# Reading a nanobody interface: variants against a bacterial deaminase

The target is a bacterial 2-iminobutanoate/2-iminopropanoate deaminase: MSRPPAPYSSARRAGELLFVSGQLGYLPDGRLAEGLAAQARQALANLEEVLAAHGLSRDDVVKCQVFLSSIEDWSDFNAVYKEHFNRPYPARSALGVRLHPGVLVEIEAVALCRTP

The starting binder is a nanobody: QVQLVESGGGLVQAGGSLRLSCAASGRTSSIQVVGWFRQAPGKEREFVAAITRATGRTYYADSVKGRFTISRDNAKNTVYLQMNSLKPEDTAVYYCAAKTTYQGEWSEGDDDVYWGQGTQVTVSS

Folding the sequences together gives this model.
Amino acid sequence: MSRPPAPYSSARRAGELLFVSGQLGYLPDGRLAEGLAAQARQALANLEEVLAAHGLSRDDVVKCQVFLSSIEDWSDFNAVYKEHFNRPYPARSALGVRLHPGVLVEIEAVALCRTP
Amino acid sequence: QVQLVESGGGLVQAGGSLRLSCAASGRTSSIQVVGWFRQAPGKEREFVAAITRATGRTYYADSVKGRFTISRDNAKNTVYLQMNSLKPEDTAVYYCAAKTTYQGEWSEGDDDVYWGQGTQVTVSS
Repeated sequence: MSRPPAPYSSARRAGELLFVSGQLGYLPDGRLAEGLAAQARQALANLEEVLAAHGLSRDDVVKCQVFLSSIEDWSDFNAVYKEHFNRPYPARSALGVRLHPGVLVEIEAVALCRTP
Repeated sequence: QVQLVESGGGLVQAGGSLRLSCAASGRTSSIQVVGWFRQAPGKEREFVAAITRATGRTYYADSVKGRFTISRDNAKNTVYLQMNSLKPEDTAVYYCAAKTTYQGEWSEGDDDVYWGQGTQVTVSS
């Protein structure tokens, strides 16, 4: 029997914008990366994969929303974030919220689609 | 709805090579990562290698680094596992799997994970 799809899209295009669902720090082997910095790097890498599937890159991201399991991780997150994005940076909100156990960061994004 | 079909398994002498194939069909554009897992008799299924569809990043279990190579052919919707320098310890059923999201783990019954039926690899000493 076929399995039903998850009740969300990895990304949805609306006009000139691509809305990308929240990305987590899961490694391709299925393990959650250990620690905030490693999870943030992996979540950003996973975001890049979704963007690439739509012909886009980190440079097309105009908005990020960042969810941290502890707001105390703000500075460590920012260090990774600054390494990932080029100037000008996306507009951003970053919030402390309860996440699934073990998850330290979740990142969702909106990108501007390139038109010919 | 993604279907995965493995092929290329068989019997091989220690030190030999095999190339496994995983052909994907259905809604293949939804696939974000393809992985290989293996399960030996009496053991739990373990991760072997994975490749991301969009950028082609690869990941390997420590036990296979330097001996196995995962690759892809996007035109054929096929992922390959080249297994060199095979050891009796590599004997297992090898499963191809595909995830349609990076959210979550690889697990059976997960809405975002599809599994092939497996192909036997046997390495004789």

The site combines a target helix, including N46, E49 and A53, with loops near the N terminus and around P28. The binder's CDR2 meets the helix, CDR1 reaches target S10, and CDR3 contacts both helix and loops.

Every structure here is modelled, and every outcome comes from comparing predicted interfaces, with nothing measured. Mutations are always in the binder, and numbering runs sequentially along each chain instead of following an antibody scheme.

## V33G

Problem: V33, in CDR1, has no consistent contact with the target. What happens when its side chain is removed?

Solution: The mutant ranks lower than the start and is dropped. No reliable pose emerges, so contacts cannot explain the loss. Valine may support the loop's shape, which flexible glycine would loosen.

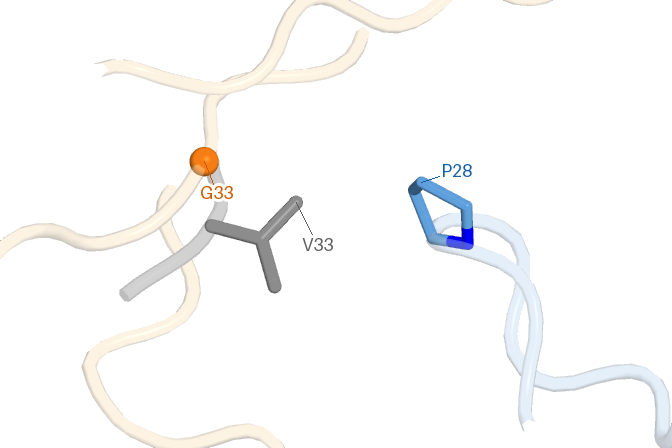
V33G near target P28, with the old side chain gray, the new residue orange and the target blue. Throughout, dashed lines are the polar contacts of just the one model drawn; the description keeps to bonds found in a majority of the models.

## V33K/Y102V

Problem: V33 lacks a steady partner, while Y102 in CDR3 rests against target N46 and E49. How do lysine and valine compare?

Solution: The ranking hardly moves, and the start stays. K33 hydrogen-bonds to the target's P28 backbone, V102 keeps the helix contacts, and binder Q103 gains contacts with target Q23 and L24. Extra contacts need not add up to an advantage.

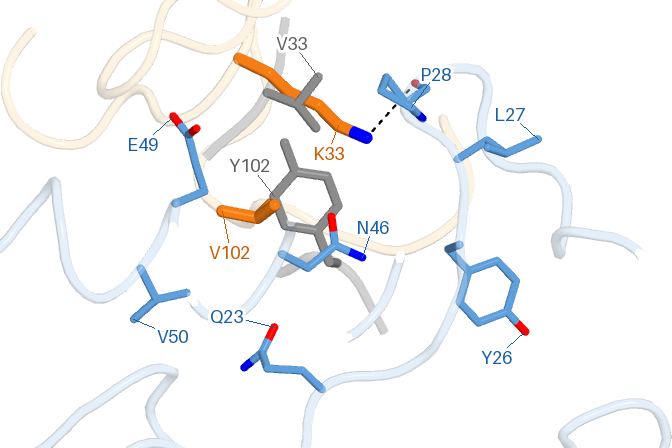
V33K and Y102V with target P28, N46 and E49.

## T101Q/G109N

Problem: In CDR3, T101 grazes target Y8 and S10, and the G109 backbone hydrogen-bonds to target R3. What do amide side chains do here?

Solution: The predicted effect is neutral, and neither is kept. Q101 bonds to the target's Y8 backbone, but N109 only brushes R3, so gain and loss may cancel.

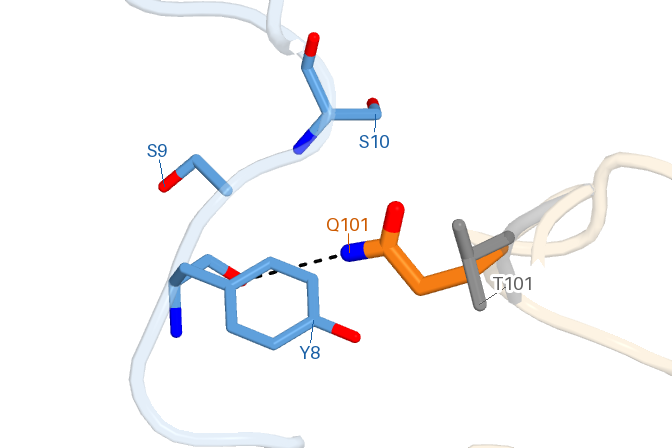
T101Q beside target Y8, S9 and S10.

## Q32L/E105P

Problem: Q32 in CDR1 hydrogen-bonds to target S10, and E105 in CDR3 lightly touches target Y26 and G30. What if both become nonpolar?

Solution: This mutant outperforms the start in silico and becomes the running best. L32 trades the hydrogen bond for packing against target V50, P105 meets target Y26, and binder D111 reaches target A6. Burying nonpolar surface plausibly helps, though the mutations' shares cannot be separated.

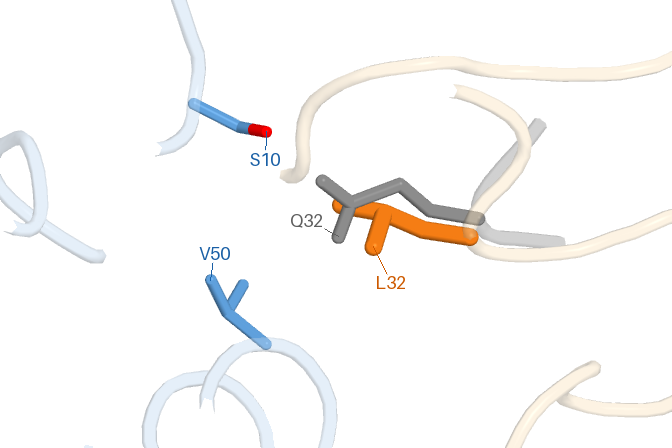
Q32L with target S10 and V50.

## T52R/D110Q

Problem: T52 in CDR2 packs against target E49 and hydrogen-bonds to it, while D110 in CDR3 skims target R3. How does the design respond to arginine near the glutamate and glutamine near the arginine?

Solution: The calculation disfavors the pair, which is set aside. R52 still lies against E49 but bonds to target N46, and the Q110 backbone bonds to R3. Binder R53 and T55 lose their backbone hydrogen bonds to E49, suggesting that the long arginine disturbs a closely fitted loop despite its complementary charge.

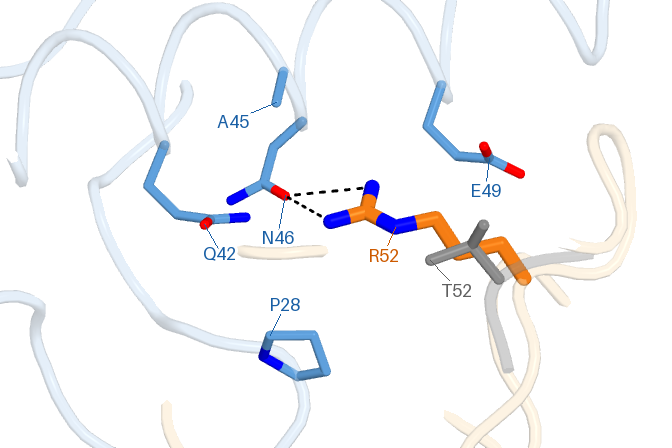
T52R among target A45, N46 and E49.

## Y102L

Problem: Y102 lies against N46 and E49 on the target helix. What follows from exchanging its ring for leucine, with nothing else altered?

Solution: The predicted effect is large and positive, so Y102L joins the running best. Leucine touches the same residues, while contacts shift elsewhere: binder R57 meets target A45, and binder T100 and Q103 hydrogen-bond to target S10 and Q23, respectively. Some packing by binder L32, Q103 and P105 is lost. The smaller side chain may let the whole nanobody settle differently against the helix.

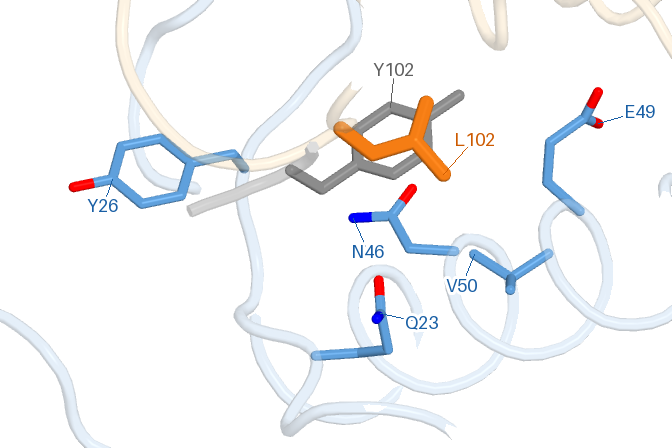
Y102L surrounded by target Q23, Y26, N46, E49 and V50.

## R57Q/G104Y

Problem: R57 in CDR2 leans on target A45, and G104 in CDR3 sits at the edge of target Y26 and G30. What comes of shortening one and enlarging the other?

Solution: The mutant scores below the running best and is discarded. Q57 scarcely reaches A45. Y104 packs against target Y8 and hydrogen-bonds to it, but binder Q103 loses its bonds to target Q23 and L24. Either the lost helix contact or a displaced CDR3 could be responsible.

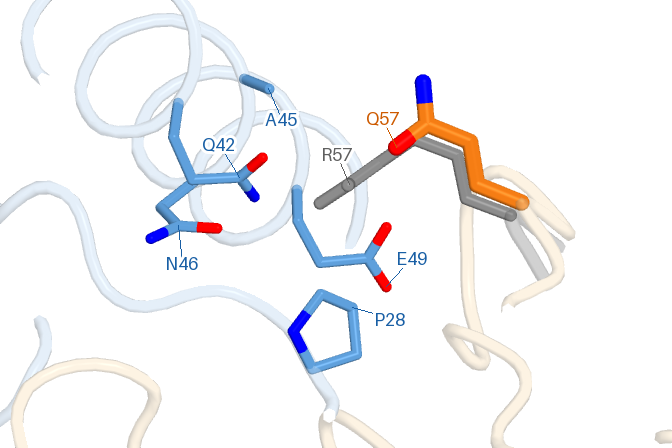
R57Q near target Q42, A45 and N46.

## V33I/A54W

Problem: V33 still has no regular partner. A54 in CDR2 touches target A52 and A53, and its backbone bonds to target E49. What does more hydrophobic bulk do?

Solution: The calculation favors this mutant, and both mutations carry forward. I33 reaches target P28. W54 keeps the backbone bond and spreads over E49, A52 and A53, while binder T55 gains target E48. The small alanines probably leave room for a broad ring, although isoleucine may contribute too.

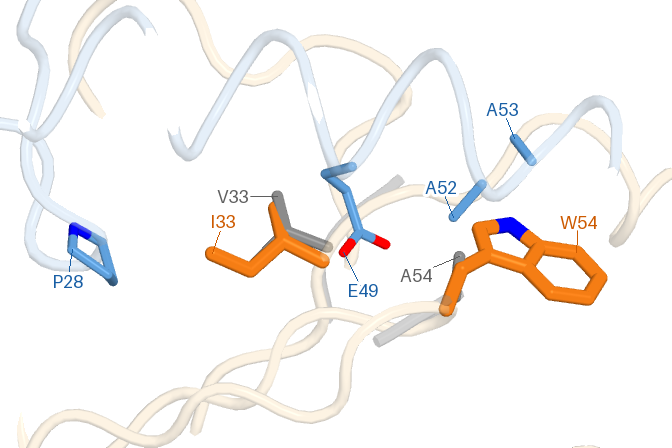
V33I and A54W with target P28, E49, A52 and A53.

## L32W/G109T

Problem: L32 now only brushes target S10, E49, V50 and A53, and G109 pairs backbone to backbone with target R3. How do larger residues fare?

Solution: They rank about level with the running best, which stands. W32 packs against the residues leucine brushed, but T109 loses R3, and binder I33 leaves target P28. These changes may offset each other.

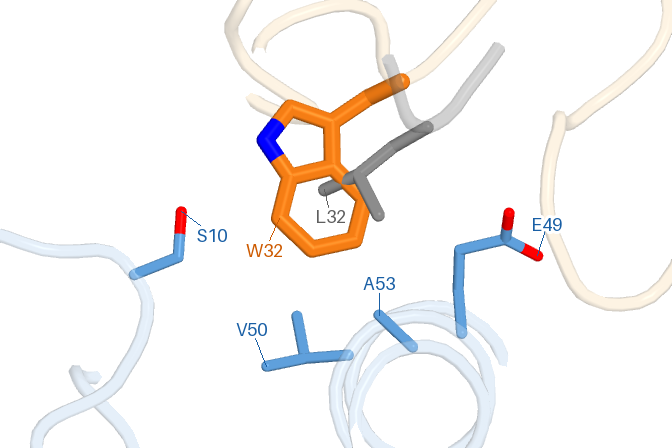
L32W facing target S10, E49, V50 and A53.

## I33L/D110N

Problem: I33 rests on target P28, and D110 now forms a salt bridge with target R3. Do the branching of one and the charge of the other matter?

Solution: The calculation shows little preference, so the running best is unchanged. L33 still covers P28, while N110 makes only glancing contact with R3. The salt bridge appears dispensable, perhaps because a chain end is mobile and well solvated.

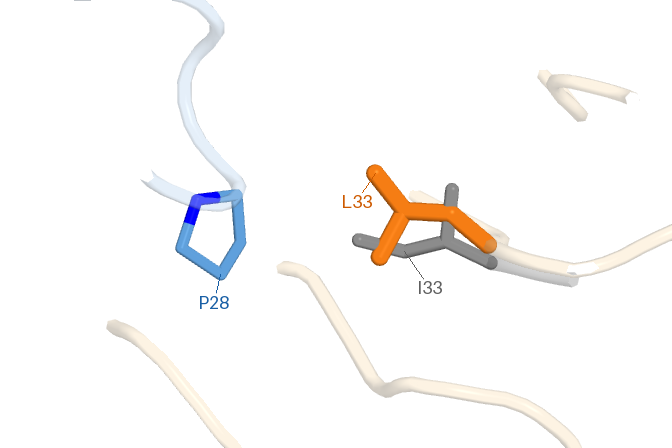
I33L next to target P28.

## A50K/T100S

Problem: A50 in CDR2 is just within reach of target P28, as T100 in CDR3 is of target S10. What do lysine and serine bring?

Solution: The mutant ranks far lower and is rejected. K50 packs against P28 and bonds to its backbone, and S100 remains marginal, so the contacts do not explain the drop. Confining a long, charged side chain in alanine's space could be costly, but serine cannot be cleared.

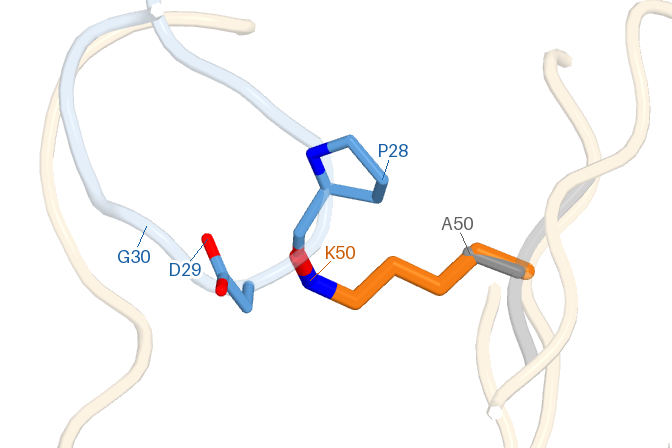
A50K beside target P28, D29 and G30.

## L32D/P105A

Problem: L32 lies loosely by target S10, E49, V50 and A53, and P105 grazes target G30. How much do such light contacts count when aspartate and alanine move in?

Solution: The predicted effect is strongly negative, and neither mutation stays. D32 retains only a faint touch on E49, and A105 still grazes G30. Although binder D110 and D111 gain contacts with target R3, a carboxylate beside a glutamate and nonpolar residues is a likely liability.

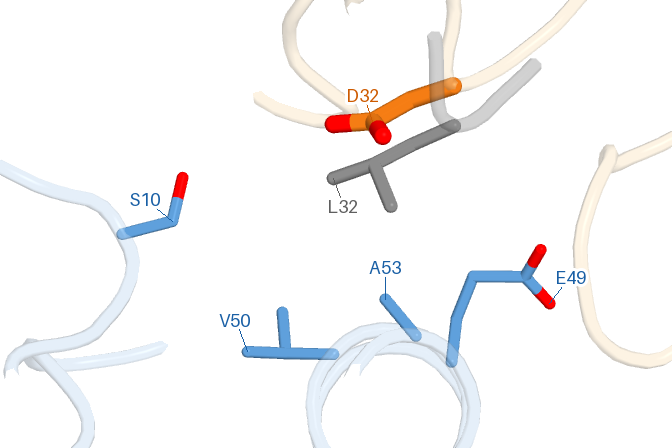
L32D with target S10, E49, V50 and A53.

## Y59E/L102F

Problem: Y59 in CDR2 covers target P28 and D29 and hydrogen-bonds to target R31. L102 contacts target N46 and E49. What happens with glutamate and phenylalanine?

Solution: The pair underperforms in silico and is left behind. E59 keeps P28 but loses the R31 bond and brings negative charge close to D29. F102 adds target V50. Repulsion is a plausible cause, and the ring at 102 may also fit less well, as tyrosine seems to.

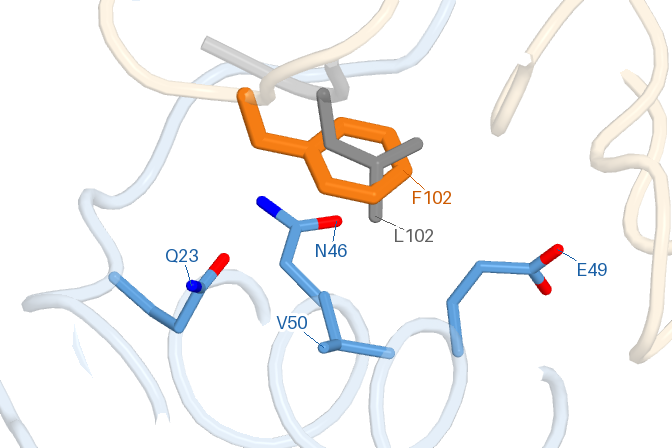
L102F among target Q23, N46, E49 and V50.

## W54D

Problem: W54 lies across target E49, A52 and A53, with its backbone bonded to E49. How does aspartate serve there?

Solution: It scores below the running best, so tryptophan stays. The backbone bond and alanine contacts survive, but D54 sits near the like-charged E49, and binder T55 loses target E48. Repulsion and reduced coverage probably both contribute.

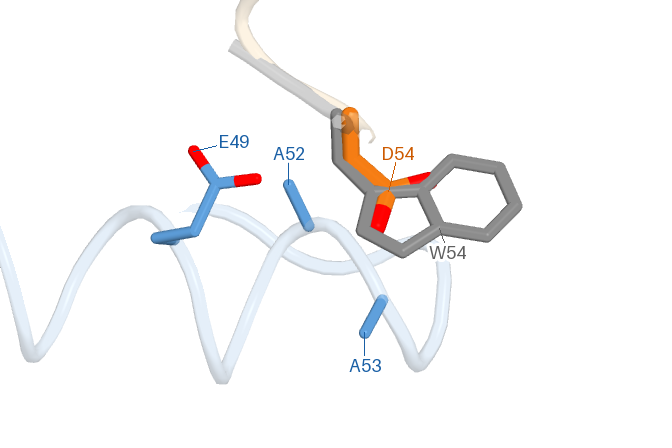
W54D against target E49, A52 and A53.

## P105R

Problem: P105 has only a passing contact with target G30. What if this rigid residue becomes a flexible, charged arginine?

Solution: The ranking is essentially unchanged, and proline is retained. R105 touches G30 just as lightly. This tolerance suggests, without proving it, that position 32 matters more in Q32L/E105P and L32D/P105A.

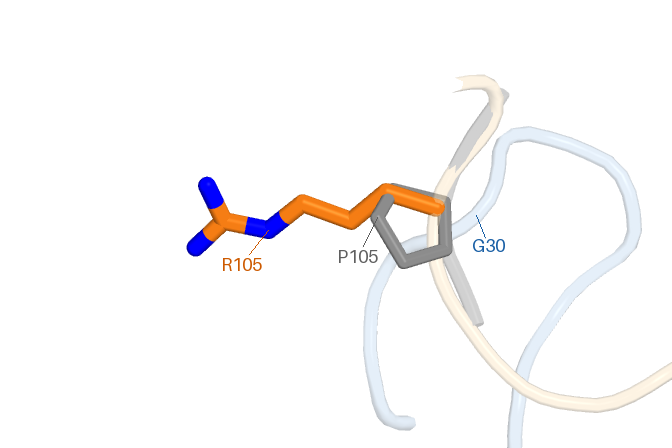
P105R near target G30.

## W54A/L102P

Problem: W54 covers target E49, A52 and A53, and L102 meets target N46 and E49. How do two more compact residues suit the helix?

Solution: The mutant is disfavored by the calculation, and the running best holds. A54 keeps its backbone bond and the alanine contacts, and P102 touches target N46 and V50, but neither packs against E49. That lost cover may explain the result, as may proline's constraint on CDR3.

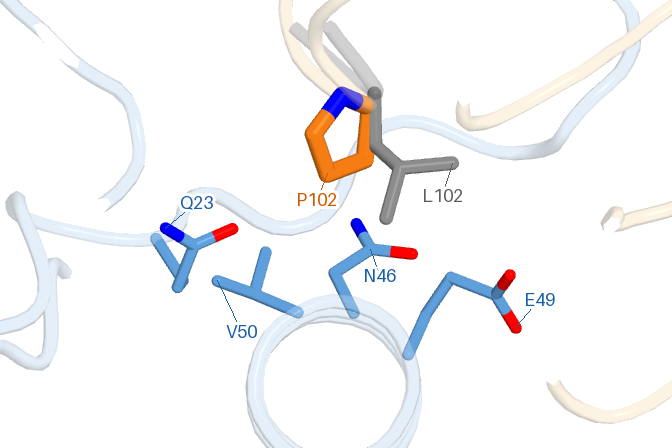
L102P with target Q23, N46, E49 and V50.

## What the target asks of a binder

The best design overall carries Q32L/V33I/A54W/Y102L/E105P and ranks far higher than the start, with a confidently predicted interface.

Its sequence is: QVQLVESGGGLVQAGGSLRLSCAASGRTSSILIVGWFRQAPGKEREFVAAITRWTGRTYYADSVKGRFTISRDNAKNTVYLQMNSLKPEDTAVYYCAAKTTLQGPWSEGDDDVYWGQGTQVTVSS

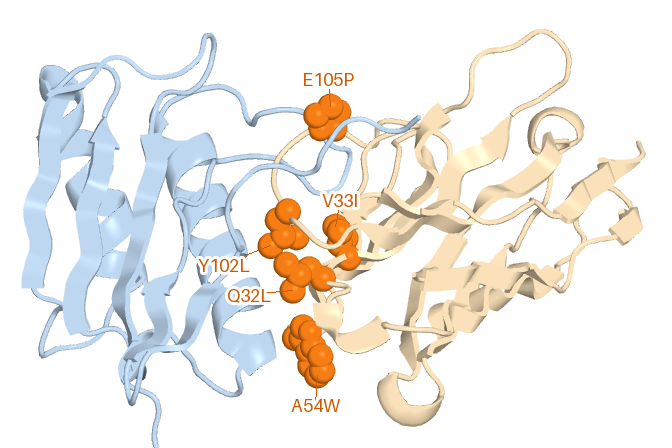
The final complex, with the target pale blue, the binder pale orange and side chains that differ from the start as orange spheres.

The predictions favor a binder built around target E49. Binder T52 and T55, with the CDR2 backbone, supply hydrogen bonds, while W54 and L102 provide hydrophobic cover. Leucine at 102 is the clearest single gain, and a broad aromatic is the preferred option among those tried at 54.

On the target loop around P28 and D29, the favored design places aromatic F47, Y59 and W106, with an aliphatic residue at 33. Binder Q103 bonds to target Q23 and L24, and binder R57 rests on target A45. Position 32 appears to prefer a nonpolar side chain, whereas 105, 109 and 110 seem more tolerant.

The predictions argue against glycine at 33 and aspartate at 54. With less certainty, because the mutations come paired, they also disfavor acids at 32 and 59, long basic residues at 50 and 52, proline at 102 and bulk at 104.